# Fitting a nanobody to the Arf-GAP domain of ADAP2

A protein surface that mixes exposed hydrophobic groups with charges of both signs poses a double problem: a binder must cover the greasy parts without stranding a charge away from water or from a partner. The site considered here is such a surface, on the Arf-GAP domain of rat Arf-GAP with dual PH domain-containing protein 2 (ADAP2).

Target sequence: KRLLELLQAAGTGNGHCADCGAADPDWASYKLGVFICLHCSGVHRNFPDISKVKSVRLDFWDDSMVEFMTHNGNLSVKAKFEARVPTFYYVPQASDCLVLKEQWIRAKYERQEFMAEKAVSP

Starting nanobody: EVQLVESGGGLVQPGRSLTLSCAASGFSVSTAKLGWYRQAPGKQRELVAAIEGGEINYADSVKGRFTISRDNAKNSIYLQMNSLRPEDTALYYCAAVVFTSSGAYLYWGQGTQVTVSS

Predicted structure:
């Protein structure tokens, strides 16, 4: 119940998959703090040291996992992992094939290619 | 064609036992996420028990009374329900999440009715 309320909360970005933008995600990574669609959750299963996923509706959630999601969420986590995405970079959409989604998801979380870097003074 | 077929429901008295079966076709139960769900009249569908790989989880309300199991040779999962109570009355569903190279897919069975009444 509380977890479903997080999906509907305004200003969190949780109403769309953190990775591909698909509406009404019903899976979540309780290590990364994002709500994702079923198909993207399948990709996350390939790197369990970084991301662990559960279904919002089909799995059990303990209180600590729910609190973790409360303090994270799609907008917050995307600000971290998508801080420096080049404007020419193709970000997959919901309709794109899993290969493109996997490349994007691994680039963000496994390789951390788009995270902010410390400023370096010239 | 993926199918899930539940069986084993019925009318039983409180304190008795039932075993539900879910026969799967079109995928291997050994590689899927499977579970039992129930929906009582006027209530939302709730998770009862889930199995994925070696990990098994139960709802608190059934822990110690219900046991989920998997038989890979029969490509089936089961729910052993002991010490049944009237509040266990519900339509029980088997569900599977099947992971393929083209995506992940959710399938539901049609359900089997369990009624616990004097």

All structures and binding effects here are computed, not measured, and may be mistaken. Each round alters the parent sequence, meaning the best design so far. Residues are numbered sequentially along each chain, not by an antibody scheme.

## The binder's CDR2 and CDR3 loops

Round 1 combines Glu52Trp in CDR2 with Phe99Trp and Ser101Phe in CDR3. The starting nanobody cannot be placed reliably on the target, so the old residues' contacts are unknown. Once these changes are introduced, the nanobody becomes a weaker predicted binder. Its placement is still uncertain, leaving no structural explanation, and the changes are dropped.

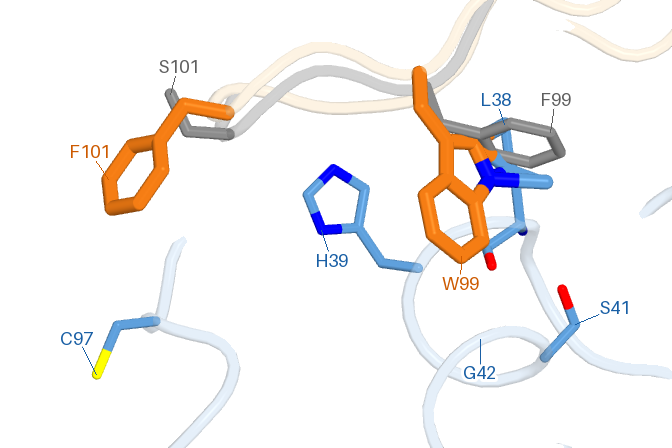
Phe99Trp and Ser101Phe near target Leu38, His39, Ser41 and Gly42, with the old binder overlaid on the new pose, old side chains gray, new ones orange and target residues blue. The close-ups each come from a single predicted structure, whose polar contacts are dashed; the text follows the consensus of the predictions, so the two can differ.

Round 2 tries Ala59Val in CDR2, again with no known contacts to begin from. Taken on its own, the change appears binding-neutral in the model. No dependable pose emerges, and alanine stays.

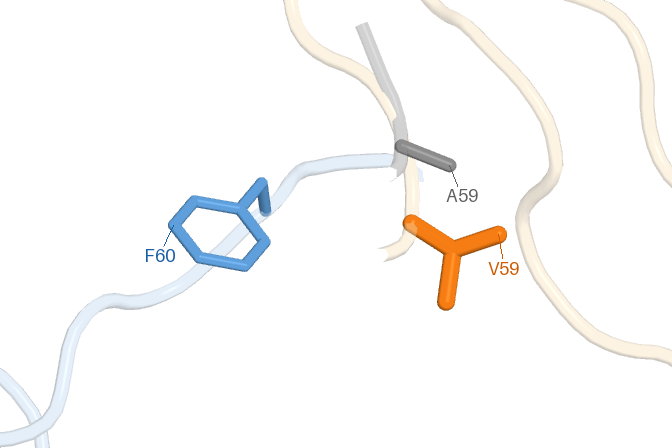
Ala59Val beside target Phe60.

Round 3 replaces the same alanine with a larger branched residue, Ala59Ile. Against the target, this makes for a worse predicted binder and is discarded. Without a trustworthy pose, the difference from valine is unexplained.

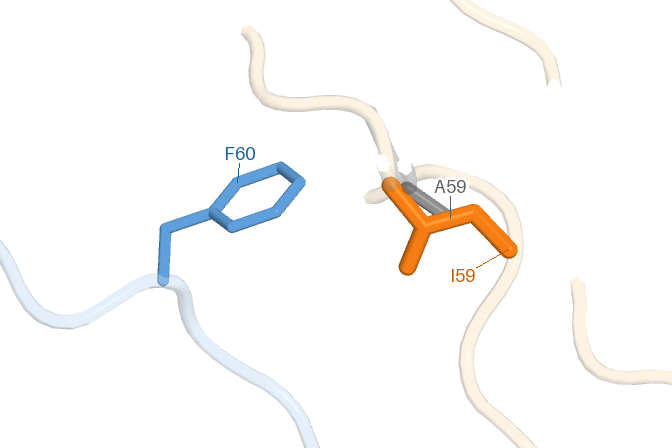
Ala59Ile near target Phe60, with the old binder overlaid on the new pose.

Round 4 makes Glu52Asp in CDR2 and Phe99Trp and Leu106Glu in CDR3, none of which has an established partner. Scoring the trio suggests far better binding to the target, and it becomes the parent sequence.

The complex now has a defined pose. Binder Trp99 lies against target Trp27, Leu38, Gly42 and Arg45, and hydrogen bonds to target Ser41 and the Leu38 backbone. Binder Asp52 forms a salt bridge with target Arg45. Binder Glu106 pairs with target Arg57 and touches target Leu58, though it also sits near the like charge of target Asp26. A glycine in a helix leaves room for a flat ring, so the indole plausibly fills that space while the acids orient the loops. No single change can be given the credit.

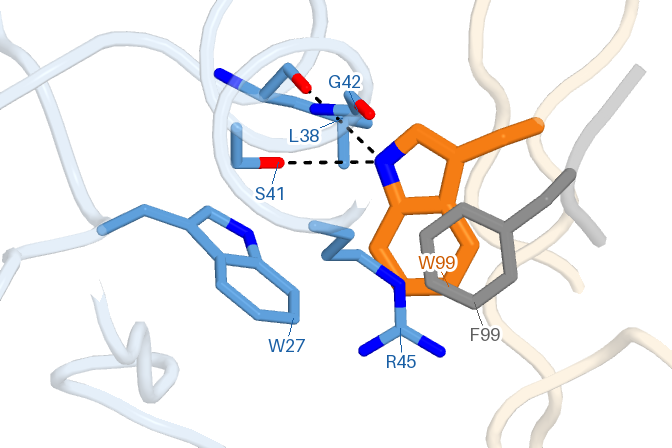
Phe99Trp among target Trp27, Leu38, Ser41, Gly42 and Arg45.

## The target helix from Leu38 to Arg45

Round 5 tests Trp99Tyr, replacing the indole that spans this helix and target Trp27. Once it is introduced, the nanobody is predicted to bind neither more tightly nor more weakly, so tryptophan stays. Tyrosine loses target Trp27 and Leu38 but still covers Gly42 and Arg45, and hydrogen bonds to that arginine, which may compensate.

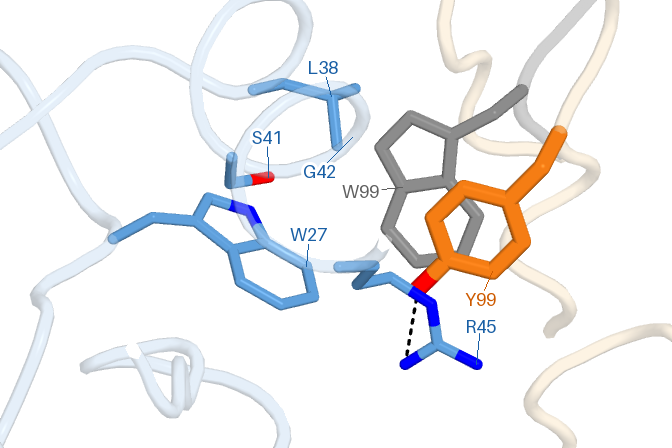
Trp99Tyr with target Trp27, Leu38, Ser41, Gly42 and Arg45.

Round 6 brings Tyr58Phe, Gly103Leu and Ala104Met. Binder Tyr58 in CDR2 has no steady partner; in CDR3, Gly103 grazes target His39 and Ala104 rests on target Leu38 and His39. Taken together, the changes appear to disfavor binding strongly in the model and are dropped.

The pose shifts. Leu103 reaches target Leu98, while Met104 spreads over target Trp27, Leu38, Ser41, Gly42 and Arg45. Binder Trp99 loses its contact with target Trp27 and its bond to Leu38, and binder Asp52 loses its salt bridge. Methionine may be competing with tryptophan for one patch.

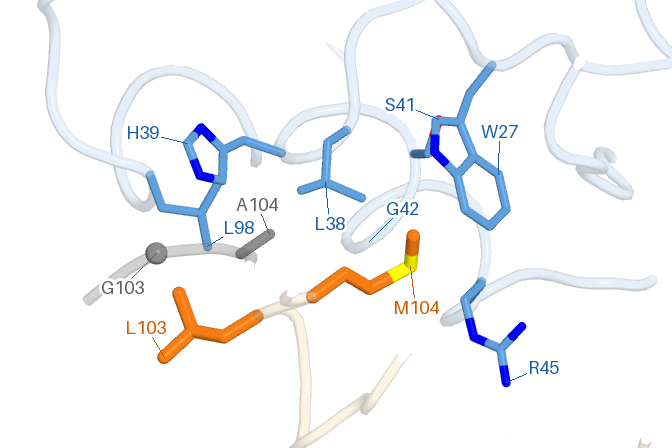
Ala104Met and Gly103Leu with target Trp27, Leu38, His39, Arg45 and Leu98.

Round 7 joins Asp52Gln, at the salt bridge to target Arg45, with Gly103Leu and Ala104Trp beside target His39. The set makes for a far worse predicted binder and is rejected. No reliable pose remains, perhaps because a charge is lost just as the loop gains bulk.

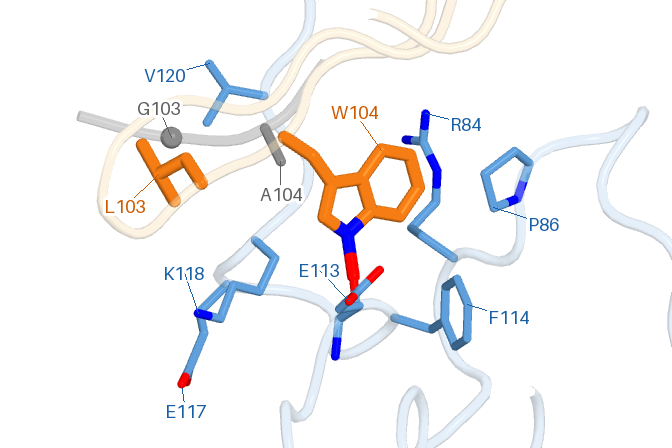
Ala104Trp and Gly103Leu near target Arg84, Pro86, Phe114 and Glu117, with the old binder overlaid on the new pose.

Round 8 makes Ser102Tyr at a CDR3 position with no lasting contact. Scoring it suggests unchanged binding, and serine stays. The ring only brushes target His39, while binder Ala104 loses its contact there, so probably little extra surface is buried.

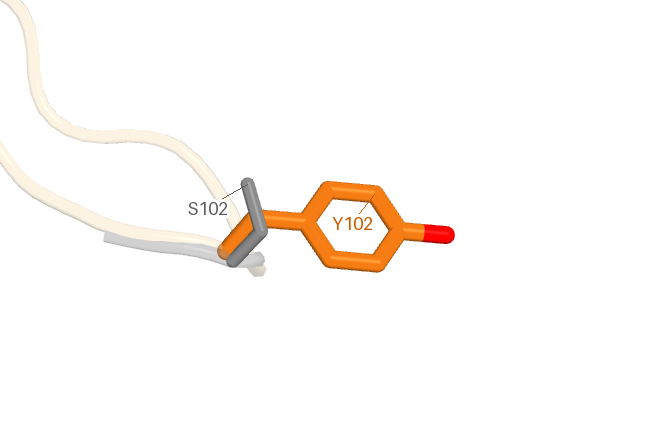
Ser102Tyr, with no target residue near enough to draw.

## The target's Lys54 to Phe60 stretch and the neighboring helix

Round 9 enlarges an unengaged CDR2 residue through Tyr58Trp. Once it is introduced, predicted binding is about the same, and the parent sequence stands. Tryptophan skims target Phe60, and binder Asn57 gains hydrogen bonds to target Asp59 and the Phe60 backbone. Lost packing at binder Ala104 and Glu106 may cancel these gains.

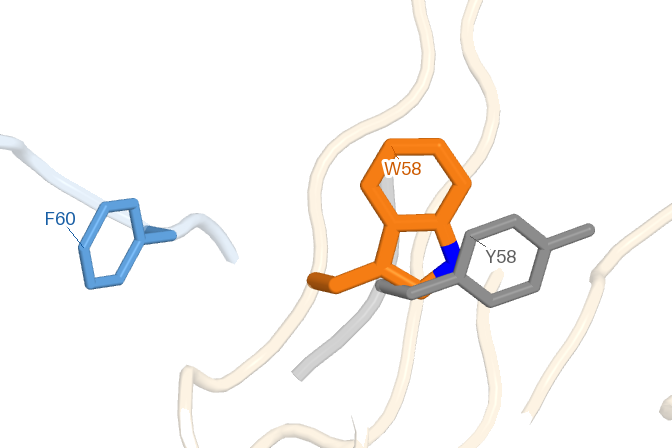
Tyr58Trp beside target Phe60.

Round 10 combines Lys33His, Ala59Tyr and Trp99Tyr. Binder Lys33, in CDR1, lies against target Trp27 and Leu58 and forms a salt bridge with target Asp59; binder Ala59 has no steady contact, and Trp99 covers the helix. Together, the changes appear to disfavor modelled binding greatly and are set aside.

His33 keeps only a hydrogen bond to target Asp59, Tyr59 meets target Phe60, and Tyr99 sits as in round 5. Because Trp99Tyr alone is neutral, suspicion falls on the other changes or on the combination.

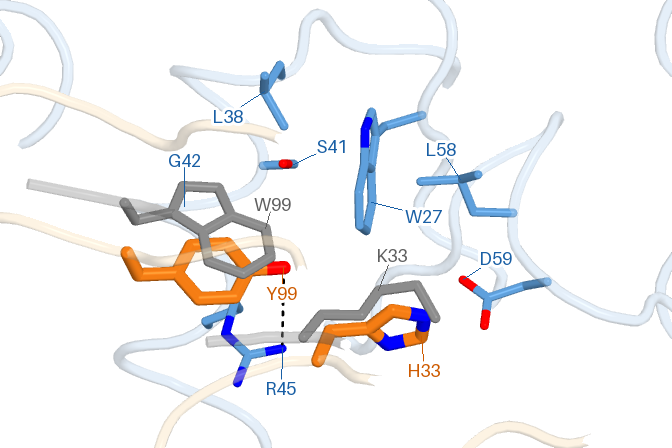
Trp99Tyr and Lys33His with target Trp27, Gly42, Arg45, Leu58 and Asp59.

Round 11 introduces Asp52Glu, Trp99Phe and Ala104Ser, at the binder residues that engage the target helix from Arg45 back to Leu38. Against the target, they make for a worse predicted binder and are not kept.

Glu52 still pairs with target Arg45, and Ser104 bonds through its backbone to target His39. However, Phe99 lacks the indole's hydrogen bonds and its contact with target Leu38, and binder Glu106 loses target Arg57. These losses may add up, even though each change is chemically conservative.

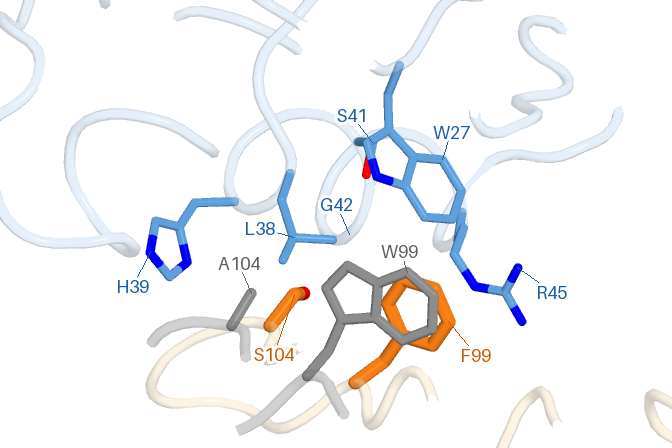
Trp99Phe and Ala104Ser with target Trp27, Leu38, His39, Gly42 and Arg45.

Round 12 tries Lys33Tyr at the salt bridge to target Asp59, Ser102Glu at a free position, and Ala104Gly against target Leu38 and His39. Scoring them suggests unchanged binding, so the parent sequence is retained.

Tyr33 contacts target Trp27 and hydrogen bonds to Asp59, Glu102 barely reaches target Leu98, and the Gly104 backbone bonds to target His39. Binder Glu55 and Asn57 add bonds to target Tyr30 and Asp59, respectively. A neutral total like this can conceal opposing effects.

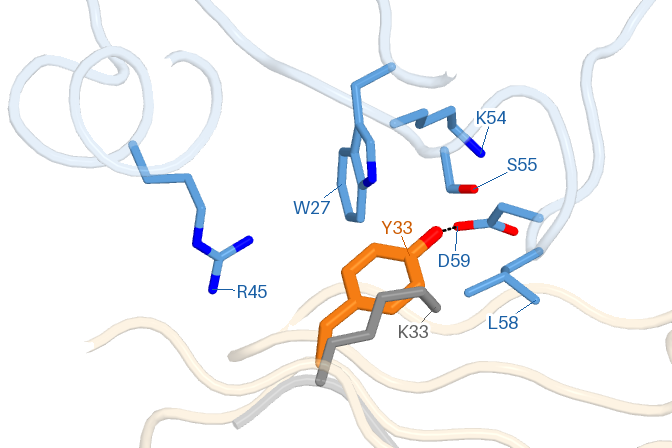
Lys33Tyr with target Trp27, Arg45, Lys54, Leu58 and Asp59.

Round 13 combines Asp52Gln, Asn57Tyr and Ser102Gln. Of the old residues, only Asp52 has a steady partner, target Arg45. Once these are introduced, the nanobody becomes a much weaker predicted binder, and they are dropped. The pose is uncertain, as in round 7. Both rounds remove the acid at binder position 52, which suggests that it matters, though neither isolates it.

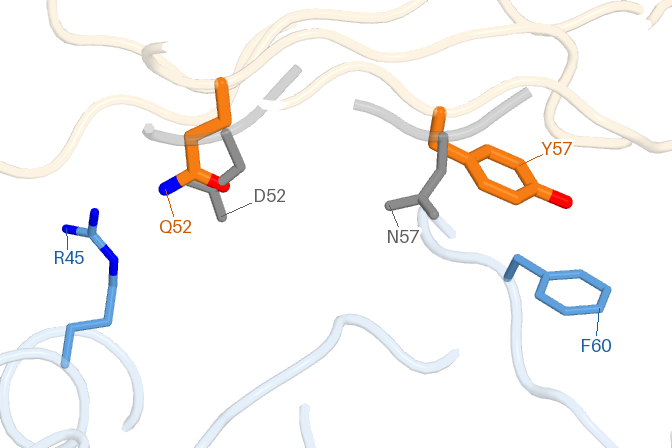
Asp52Gln and Asn57Tyr with target Arg45 and Phe60.

Round 14 makes Asn57Asp, at a CDR2 residue lacking a stable contact. Taken on its own, the change appears to favor binding slightly in the model, and it enters the parent sequence. Asp57 forms a salt bridge with target Lys54 and rests against target Phe60, while binder Lys33 adds packing on target Asp59. The likely benefit is a complementary charge with almost no change in shape.

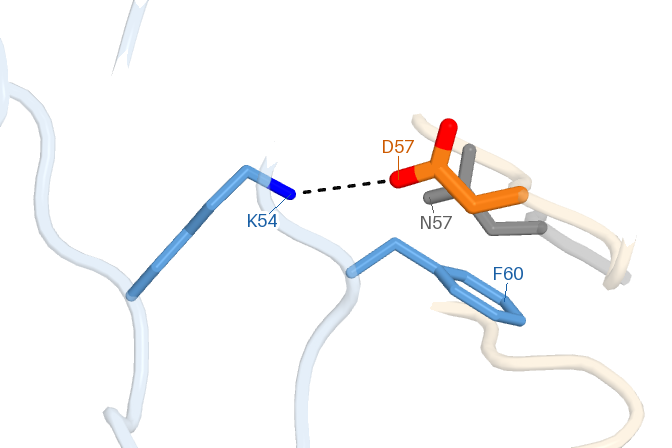
Asn57Asp with target Lys54 and Phe60.

## CDR3 and the surface around target His39

Round 15 applies Asp57Gln at that bridge to target Lys54, along with Trp99Tyr and Ala104Ile, where both old residues touch target Leu38. The combination makes for a far worse predicted binder and is discarded. It cannot be placed with confidence, so lost charge pairing and crowding at the helix are only possible causes.

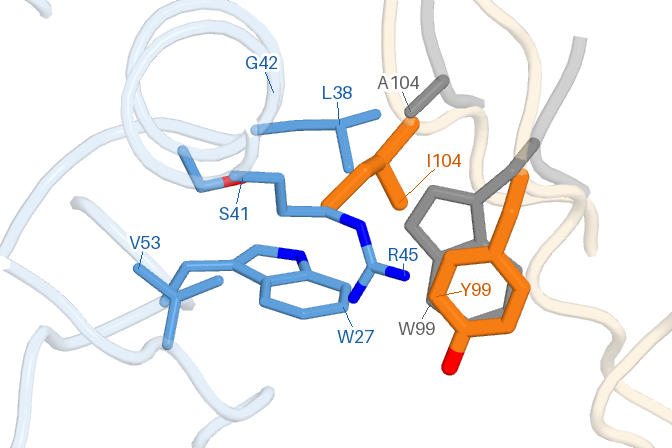
Ala104Ile and Trp99Tyr near target Trp27, Leu38, Gly42 and Arg45, with the old binder overlaid on the new pose.

Round 16 tests Ala104Gly alone, trimming the residue that rests on target Leu38 and His39. Scoring it suggests better binding to the target, and it is carried forward.

The glycine backbone hydrogen bonds to target His39, and binder Lys33 gains a bond to the backbone of target Leu58, although binder Glu106 again lies near target Asp26. Glycine's small size and flexibility probably let the loop settle against the helix. Its companions in round 12 may have masked this benefit.

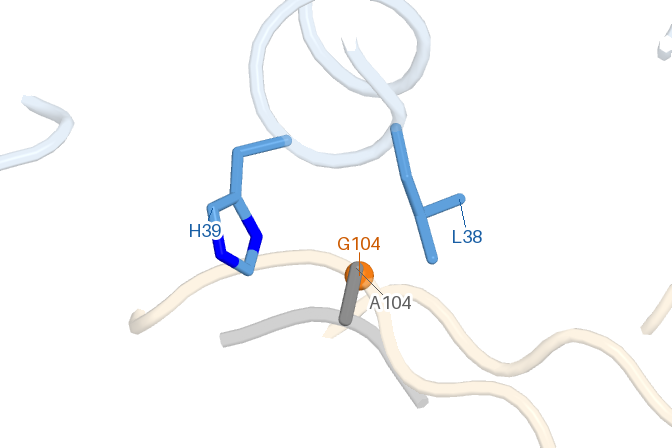
Ala104Gly beside target Leu38 and His39.

Round 17 makes Trp99Ile, exchanging the ring that covers target Trp27 and the helix for a branched aliphatic group. Once it is introduced, the nanobody becomes a far weaker predicted binder, so tryptophan stays. The defined pose disappears. Since tyrosine is tolerated here, the patch seems to need a broad ring, and hydrophobicity alone does not suffice.

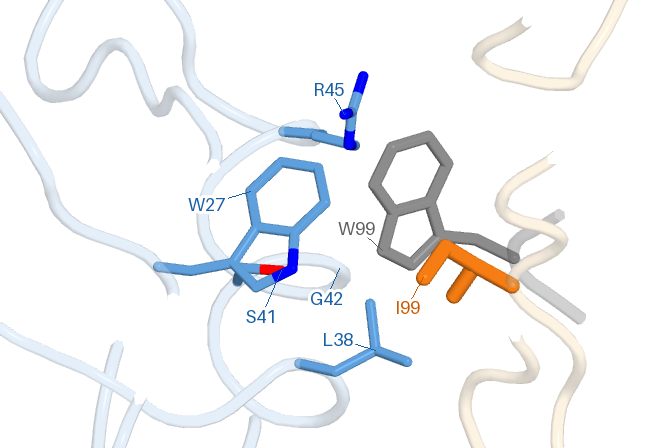
Trp99Ile with target Trp27, Leu38, Ser41, Gly42 and Arg45.

Round 18 combines Thr31Gln, Asp57Tyr and Gly103Gln. Binder Thr31 in CDR1 grazes target Arg45, Asp57 engages target Lys54 and Phe60, and Gly103 lightly touches target His39 and Leu98. Together, the changes appear to disfavor modelled binding strongly and are rejected.

Gln103 lies against target His39, but Gln31 finds no partner and Tyr57 gives up the salt bridge. Binder Lys33 loses contacts with target Leu58 and Asp59, and the binder's own Arg45 approaches target Arg57. Poorer charge matching and looser packing probably both contribute.

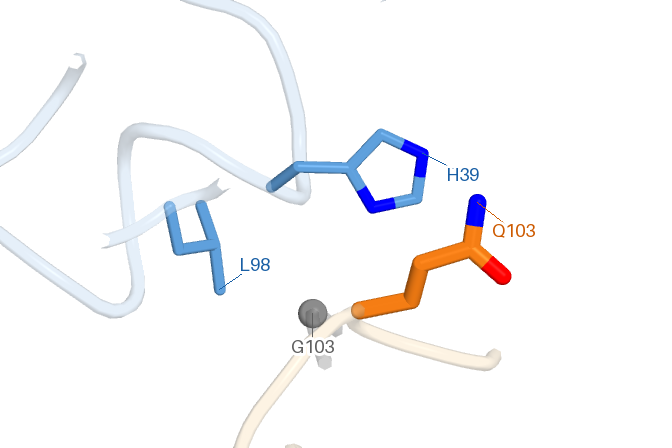
Gly103Gln with target His39 and Leu98.

Round 19 tries Gly104Asn, where the binder backbone bonds to target His39. Against the target, it makes for a far worse predicted binder, and glycine stays. Asparagine touches target Leu38 and hydrogen bonds to His39, yet binder Lys33 loses its bond to target Leu58 and its packing on Leu58 and Asp59. The added side chain may gain local contacts at the expense of fit elsewhere.

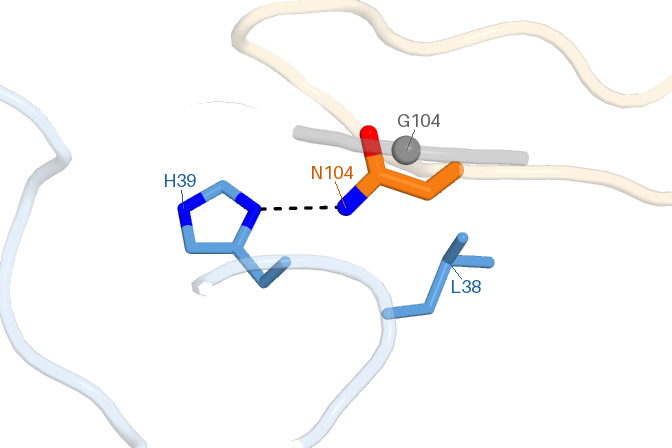
Gly104Asn beside target Leu38 and His39.

## The interface as a whole

The best design is that of round 16, carrying Glu52Asp, Asn57Asp, Phe99Trp, Ala104Gly and Leu106Glu. It is predicted to bind far better than the starting nanobody, with a confidently modelled interface.

Final nanobody: EVQLVESGGGLVQPGRSLTLSCAASGFSVSTAKLGWYRQAPGKQRELVAAIDGGEIDYADSVKGRFTISRDNAKNSIYLQMNSLRPEDTALYYCAAVVWTSSGGYEYWGQGTQVTVSS

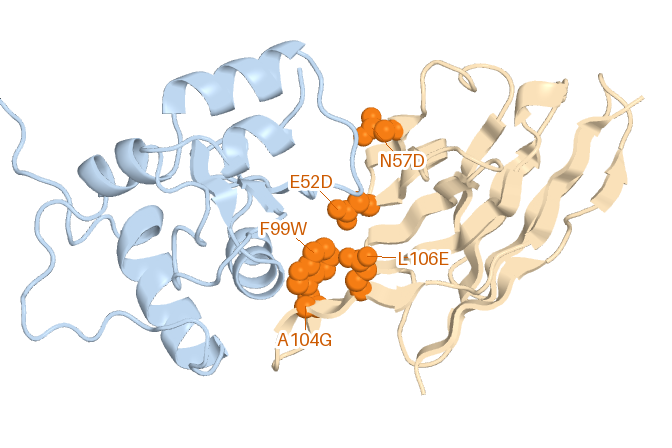
The final complex, with the target pale blue, the binder pale orange and side chains that differ from the start as orange spheres.

The predictions favor an aromatic residue able to hydrogen bond at binder position 99, over target Gly42 and Arg45. Tryptophan also reaches target Trp27 and Leu38, though tyrosine does about as well as a single change. At binder position 104 they favor glycine, with its backbone meeting target His39.

Around this center, the favored design sets binder Asp52, Asp57 and Glu106 against target Arg45, Lys54 and Arg57, respectively, although only the slight gain from Asp57 is isolated. Binder Lys33 answers target Asp59. The framework supplies packing too, with binder Tyr37 and Trp108 on target Leu58 and binder Leu47 on target Asp59 and Phe60.

The predictions disfavor isoleucine at binder position 99 and asparagine at 104. On the weaker evidence of combined changes, they also argue against other bulky residues at 103 and 104 and against removing the acids at 52 and 57. Larger rings at the peripheral positions 58 and 102 bring no predicted gain.